# Side-chain choices in a minibinder against Escherichia coli YhfU

Target sequence: MKKIGVAGLQREQIKKTIEATAPGCFEVFIHNDMEAAMKVKSGQLDYYIGACNTGAGAALSIAIAVIGYNKSCTIAKPGIKAKDEHIAKMIAEGKVAFGLSVEHVEHAIPMLINHLK

Starting binder sequence: QSFKEFLQNPKMLKDFLKNIREFANILKKAYDEGKLEELGDDATPDVLKAALRVFGQFGKEMVKQRISEKDINEFLKSMSIIRDVLEKLENQ

Here is the predicted structure of the unmutated complex.
């Protein structure tokens, strides 16, 4: 069973959305962004999801610093919804750390989770 | 507290310095070659500003934890590269 660390804003809602979208598929853990990223780096978690932060790219920046640029991406930015083809490409490229603007949680999280399950 | 624990781990510190250096080098190469748009949403001015802010927090903790001057200088070199790319983007 894959393990997801969820950090940032609306992390409880993100956890509930994951569990509703893919029941029984993931263990979901609420952490602060540093803890979640460190656990992905160490192999204790399979994925990091960091939802919006007050500054654009803050979740991505933590992921880059701890996990690495080539393992990290943004799936939805302010004013622009996630695109299914982009998420599929990022996962095919081996991305494991996903940043998004909190305004897109209800749309982007089900889309991401359907690709990760 | 999480920054302190992270930086006190020699492997994490080494990997952090490598991650920041690799990001800086990717940005500079892409900018110098006129290919920065190929990095997409991961290299906009807003992303670079957030990166400098976040990485700056790591840098402050490195000084507080008395991380070696060699490692701090490697960090600052990477930060300088990122800052230079941001400044060029904002001046175009």
């Amino acid at each position: 069973m894959k393990k997801i660390g969820v950090a940032g804003l609306q992390r409880e809602q993100i956890k509930k959305t994951i569990e509703a979208t893919a029941p029984g598929c993931f263990e979901v853990f609420i952490h602060n962004d540093m803890e979640a990223a460190m656990k992905v780096k160490s192999g204790q978690l399979d994925y990091y999801i960091g939802a919006c932060n007050t500054g654009a790219g803050a979740a991505l920046s933590i992921a880059i610093a701890v996990i690495g640029y080539n393992k990290s991406c943004t799936i939805a930015k302010p004013g622009i919804k996630a695109k299914d083809e982009h998420i599929a490409k990022m996962i095919a490229e081996g991305k494991v750390a996903f940043g998004l603007s909190v305004e897109h949680v209800e749309h982007a999280i089900p889309m991401l989770i359907n690709h990760l399950k | 507290q999480s920054f302190k624990e992270f930086l006190q781990n020699p492997k994490m510190l080494k990997d952090f310095l490598k991650n920041i250096r690799e990001f800086a080098n990717i940005l500079k190469k892409a900018y110098d070659e006129g290919k920065l748009e190929e990095l997409g949403d991961d290299a906009t001015p807003d992303v670079l500003k957030a990166a400098l802010r976040v990485f700056g927090q790591f840098g402050k903790e490195m000084v507080k934890q008395r991380i070696s001057e060699k490692d701090i200088n490697e960090f600052l070199k990477s930060m300088s590269i990122i800052r230079d790319v941001l400044e060029k983007l904002e001046n175009q």

The target was the uncharacterized protein YhfU from Escherichia coli O6:H1, or possibly one domain of it, and the binder was a 92-residue helical minibinder. All structures and binding effects described here were computed, not measured.

The site was largely helical, with a nonpolar surface formed by target Met34, Met38, Ile62, Ile64, Ala65 and Val66. Phenylalanines from the binder's first three helices covered this surface. Binder Asn19 hydrogen-bonded to the target backbone, binder Asp15 paired with target Lys41, and the loop between binder helices 2 and 3 lay beside target Tyr69, Thr74 and Lys77. Each variant was made from the best design so far and compared with it.

## 1. Phe55→Thr

Phe55→Thr, in binder helix 3, was predicted to impair binding severely and was discarded. The phenylalanine ring had rested on target Ser61, Ile64 and Ala65, whereas threonine made no lasting contact. Binder Phe58 also lost target Ala65. A short, polar side chain probably could not cover this mostly nonpolar patch.

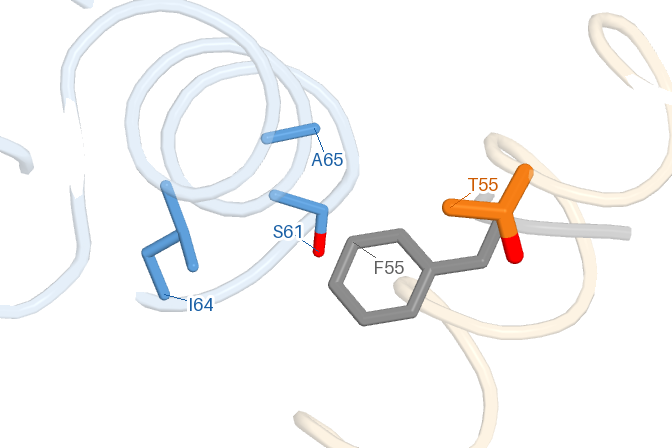
Binder Phe55→Thr is shown with the old side chain in gray, the new one in orange, and target Ser61, Ile64 and Ala65 in blue. In every panel, a dashed line is a polar contact in that particular model; the text follows the consensus of the predictions, so the two can differ.

## 2. Val54→Leu

Val54→Leu, also in binder helix 3, was predicted to be neutral and was not kept. Leucine retained valine's contacts with target Ser61 and Ile62 but lost Ala58, while binder Phe58 lost target Ile62 and Ala65. The extra bulk apparently offered no net gain.

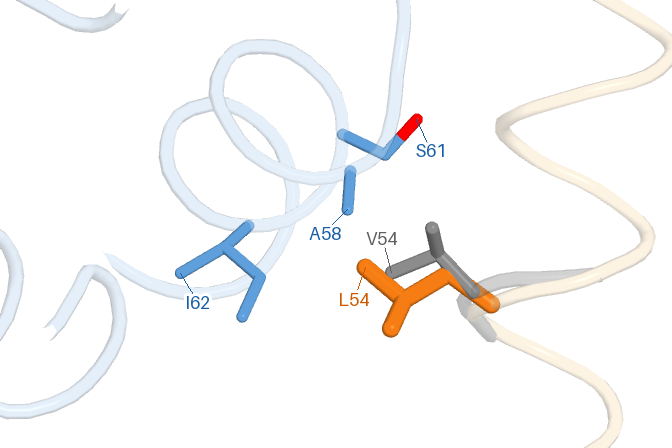
Binder Val54→Leu is shown beside target Ala58, Ser61 and Ile62.

## 3. Asn19→Tyr and Val47→Leu

Asn19→Tyr in binder helix 2, with Val47→Leu in helix 3, was strongly disfavored by the calculation and was dropped. Asn19 had hydrogen-bonded to the backbone of target Ala65 and Val66, while binder Val47 had only grazed the target. The variant could not be placed reliably, so its contacts were unknown, and neither mutation could be blamed alone.

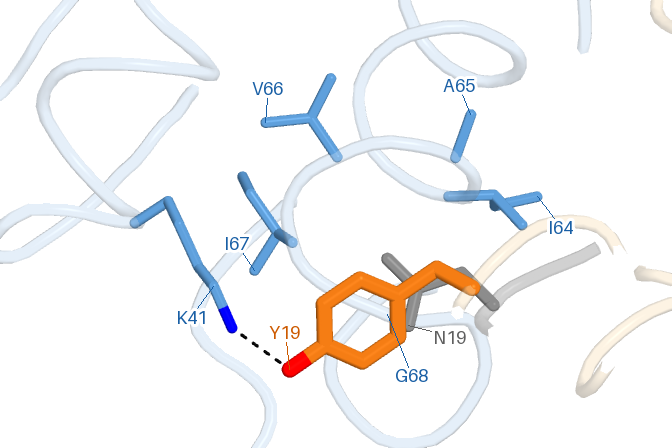
Binder Asn19→Tyr is shown near target Lys41, Ala65, Val66 and Gly68.

## 4. Asn19→Met

The binder carrying only Asn19→Met underperformed by a wide margin in silico, so the starting design stayed. Again, no dependable binding arrangement emerged. Neither methionine nor tyrosine reproduces asparagine's compact amide, which suggested that its hydrogen bonds to the target backbone helped position the binder.

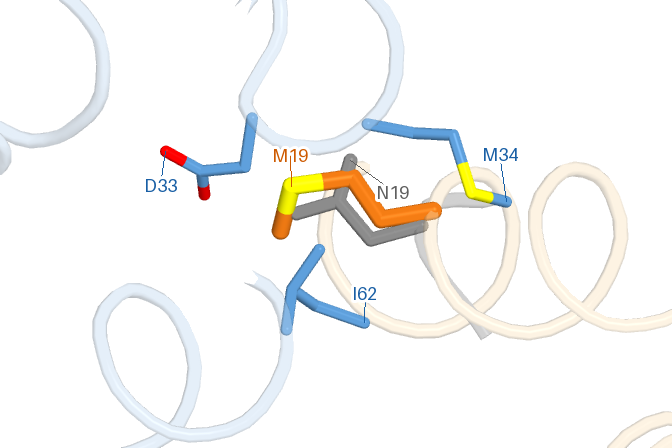
Binder Asn19→Met is shown with target Asp33, Met34 and Ile62, with the old binder superimposed on the new pose.

## 5. Asp42→Val and Phe55→Gly

Together, Asp42→Val in the binder loop and Phe55→Gly in helix 3 were predicted to be highly deleterious and were rejected. Valine gave up aspartate's hydrogen bond to the backbone of target Thr74 but added packing against Leu60 and Ile64. Glycine kept none of the phenylalanine's contacts. Given variant 1, losing the ring was a plausible cause, although the two effects were not separated.

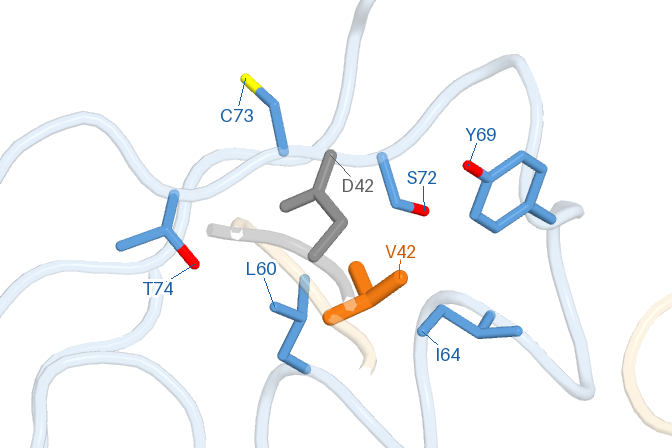
Binder Asp42→Val is shown among target Leu60, Ile64, Tyr69 and Thr74.

## 6. Ala50→Glu and Arg53→Lys

The calculation was indifferent to Ala50→Glu with Arg53→Lys, both in binder helix 3, and neither was retained. Glutamate touched target Gly57 as alanine had, and neither arginine nor lysine engaged the target consistently. Both positions seemed peripheral.

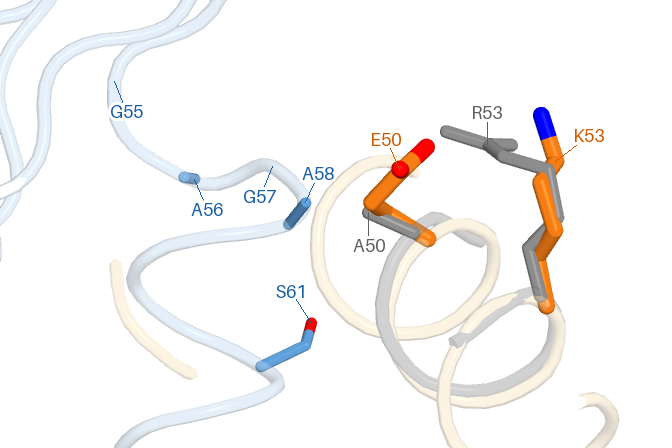
Binder Ala50→Glu and Arg53→Lys are shown near target Gly57, Ala58 and Ser61.

## 7. Asp46→Glu and Ala51→His

Asp46→Glu and Ala51→His, in binder helix 3, were predicted to improve binding, and both entered the best design so far. Alanine had bonded to target Ser61 through its backbone; histidine hydrogen-bonded through its side chain and packed against target Ser61 and Ile64. Binder position 46 had no persistent contact before or after. Histidine's reach offered a possible explanation, but neither mutation was tested alone.

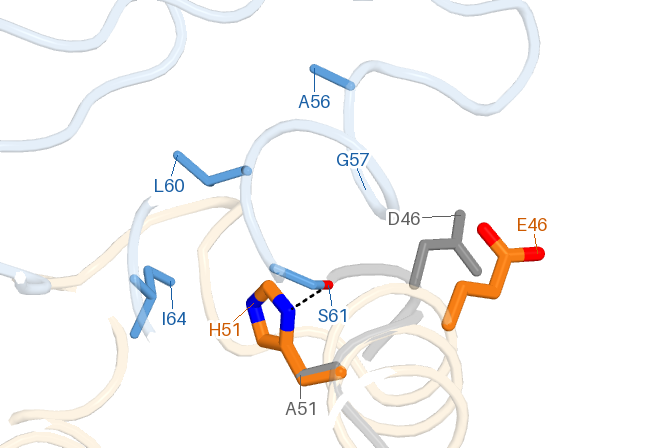
Binder Ala51→His and Asp46→Glu are shown with target Gly57, Leu60, Ser61 and Ile64.

## 8. Asp41→Val

Asp41→Val, in the binder loop, was favored by the calculation and carried forward. Aspartate had formed a salt bridge with target Lys77. Valine instead nestled among target Gly57, Leu60, Tyr69, Ser72 and Cys73, and the backbone of binder Gly40 gained hydrogen bonds to target Tyr69 and Thr74. Exposed salt bridges compete with water, so burying a nonpolar group and securing the loop probably outweighed the lost charge pair.

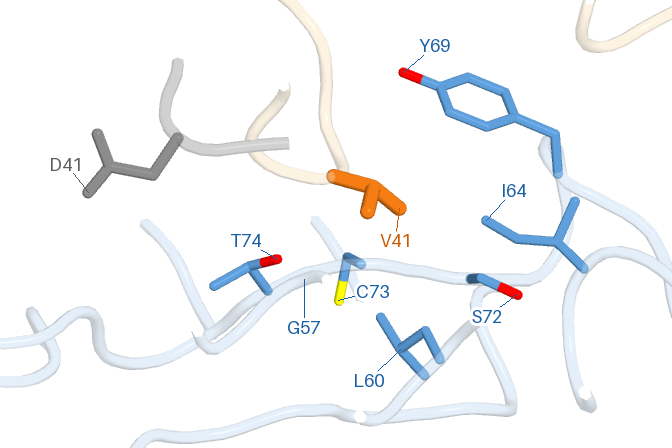
Binder Asp41→Val is shown among target Gly57, Leu60, Tyr69, Ser72 and Cys73, with the old binder superimposed on the new pose.

## 9. Gly40→Asp

Gly40→Asp, in the same binder loop, was predicted to be slightly beneficial and was kept. The backbone hydrogen bonds persisted, while the new side chain met target Met90 and formed a salt bridge with Lys95. Repulsion from nearby target Glu93 may have limited the gain.

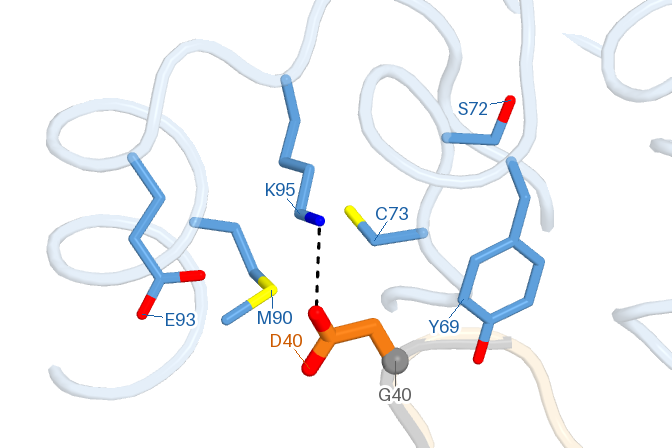
Binder Gly40→Asp is shown with target Tyr69, Met90, Glu93 and Lys95.

## 10. Val47→Ser and Ala50→Tyr

With Val47→Ser and Ala50→Tyr in helix 3, the binder roughly matched the best design so far in silico, and the pair was set aside. Serine hydrogen-bonded to the backbone of target Gly57, and tyrosine lay against target Ala58 as alanine had. Binder Asp42 lost its own bond to target Gly57, so gains and losses may have cancelled.

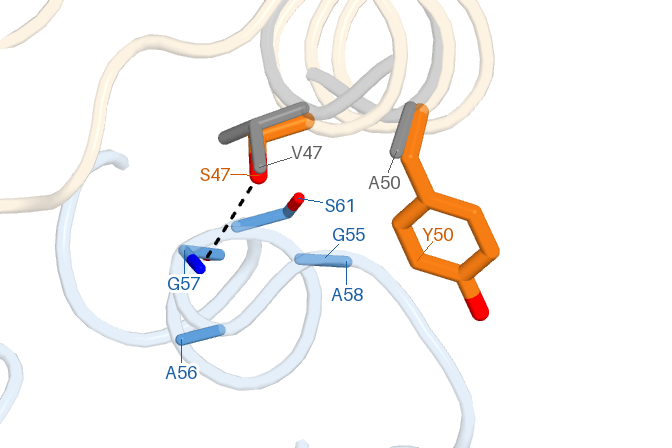
Binder Val47→Ser and Ala50→Tyr are shown beside target Gly55, Gly57 and Ala58.

## 11. Ile26→Ala and Val47→Asp

Ile26→Ala in binder helix 2 and Val47→Asp in helix 3 left predicted binding about level and were not adopted. Alanine still reached target Tyr69. Aspartate kept valine's packing and added hydrogen bonds to the backbone of target Gly57 and Ala58, but binder Asn19 and Asp40 lost bonds elsewhere. Those losses, or the cost of stripping water from a charge, may have offset the additions.

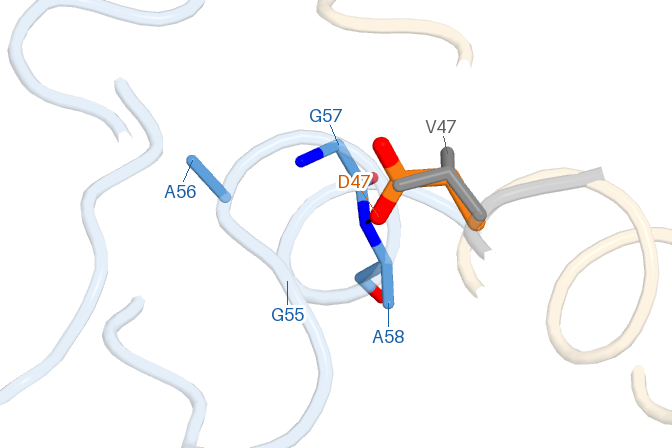
Binder Val47→Asp is shown against target Gly55, Ala56, Gly57 and Ala58.

## 12. Phe3→Ile

Phe3→Ile, in binder helix 1, was neither favored nor disfavored by the calculation and was not kept. The ring had contacted target Met34 and Ile62, whereas isoleucine merely brushed Met34. Binder Gln1 gained contacts with target Met34 and Glu35, perhaps compensating.

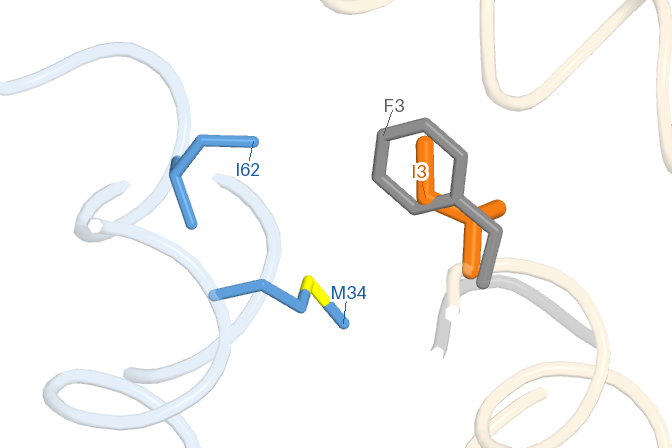
Binder Phe3→Ile is shown beside target Met34 and Ile62.

## 13. Phe3→Met and Asp42→Pro

Combining Phe3→Met in binder helix 1 with Asp42→Pro in the loop was predicted to be neutral, so neither advanced. Methionine hardly reached target Met34, again suggesting that this ring was dispensable. Proline preserved packing against target Ala56, Thr74 and Lys77 but lost aspartate's hydrogen bonds to Gly57 and Thr74.

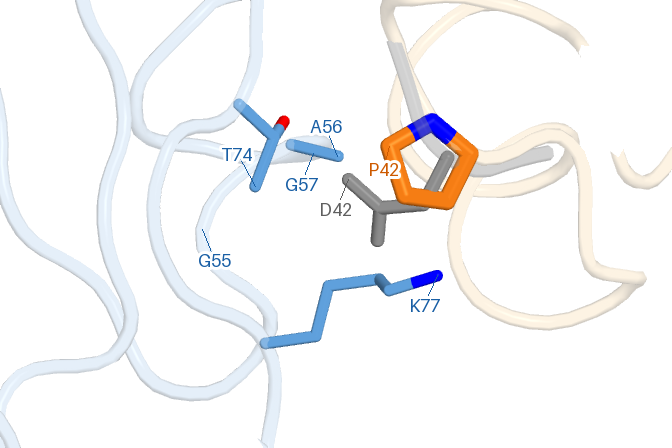
Binder Asp42→Pro is shown with target Ala56, Gly57, Thr74 and Lys77.

## 14. Asp42→Pro

Alone, binder Asp42→Pro made little difference in silico and was not retained. The loop contacts changed as in variant 13, with binder Val41 gaining packing against target Ala56 and a backbone hydrogen bond to target Tyr69. These contacts, or proline's rigidity, may have made up for the missing bonds.

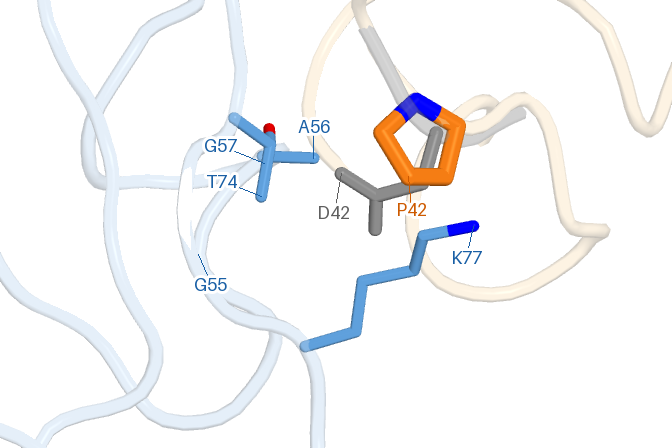
Binder Asp42→Pro is shown near target Gly55, Ala56, Gly57, Thr74 and Lys77.

## 15. Ile26→Ala and Asp42→Pro

Pairing binder Ile26→Ala with Asp42→Pro was predicted to leave binding essentially unchanged, and the best design so far stood. Proline again kept the packing without the hydrogen bonds, and alanine maintained contact with target Tyr69. As in variant 11, isoleucine's bulk appeared unnecessary.

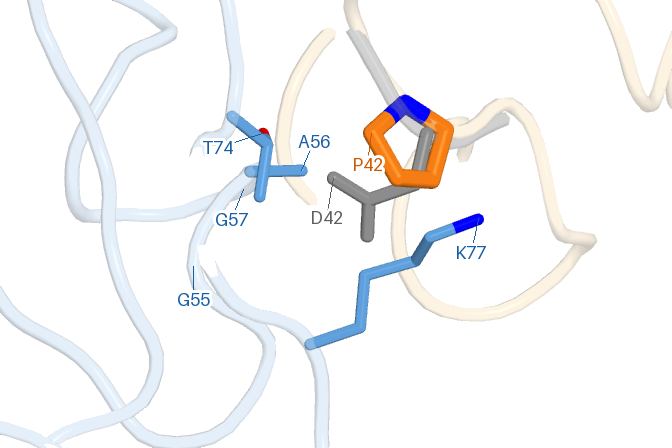
Binder Asp42→Pro is shown alongside target Ala56, Thr74 and Lys77.

## 16. Met12→Asp and Val41→Ile

The calculation showed no clear preference for Met12→Asp in binder helix 2 with Val41→Ile in the loop, and both were left behind. Aspartate replaced methionine's packing against target Lys41 with a salt bridge. Isoleucine kept valine's contacts and added target Ile64, though some hydrogen bonds elsewhere disappeared. The pocket seemed to accept either branched nonpolar residue.

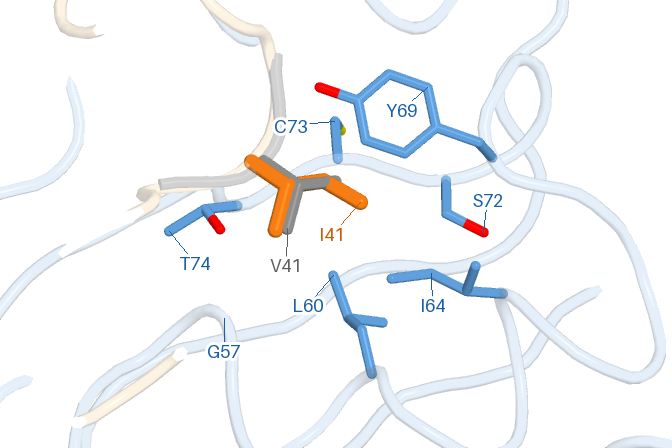
Binder Val41→Ile is shown among target Leu60, Ile64, Tyr69 and Cys73.

## 17. Val54→Asn

Val54→Asn, in binder helix 3, was predicted to be neutral and was not carried forward. Asparagine lost contact with target Ile62 but stayed against Ser61 and hydrogen-bonded to it. Alongside the leucine result, this suggested a boundary position that tolerated polar or nonpolar chemistry.

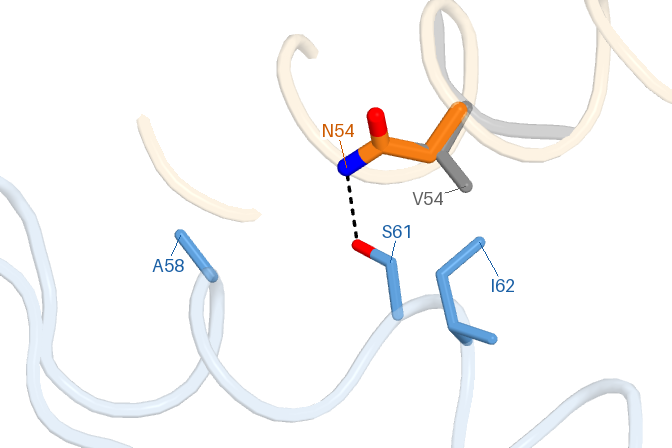
Binder Val54→Asn is shown with target Ala58, Ser61 and Ile62.

## What the target wants from a binder

Variant 9 was the best overall. It carried Gly40→Asp, Asp41→Val, Asp46→Glu and Ala51→His, and far outperformed the starting design in silico.

Final binder sequence: QSFKEFLQNPKMLKDFLKNIREFANILKKAYDEGKLEELDVDATPEVLKAHLRVFGQFGKEMVKQRISEKDINEFLKSMSIIRDVLEKLENQ

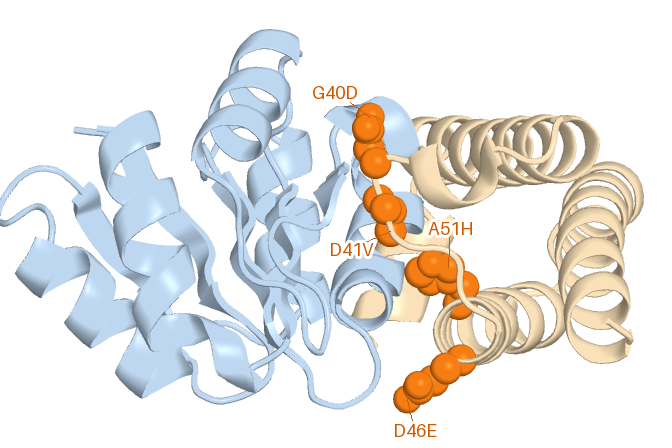
The final complex is shown with the target in pale blue, the binder in pale orange, and side chains that differ from the start as orange spheres.

The predictions favor keeping binder Asn19, whose amide bonds to the target backbone, and a large nonpolar side chain such as Phe55 over target Ser61, Ile64 and Ala65. In the binder loop, they favor valine or a similar residue at position 41, beside target Leu60 and Tyr69, and more weakly aspartate at position 40, near target Lys95. Binder His51, bonded to target Ser61, is favored in combination with binder Glu46.

Binder positions 3, 12, 26, 42, 47, 50, 53 and 54 accepted substitutions without predicted gain, even where new hydrogen bonds formed. The calculations argue mainly against shrinking binder Phe55 or replacing Asn19 with a bulkier, less polar residue.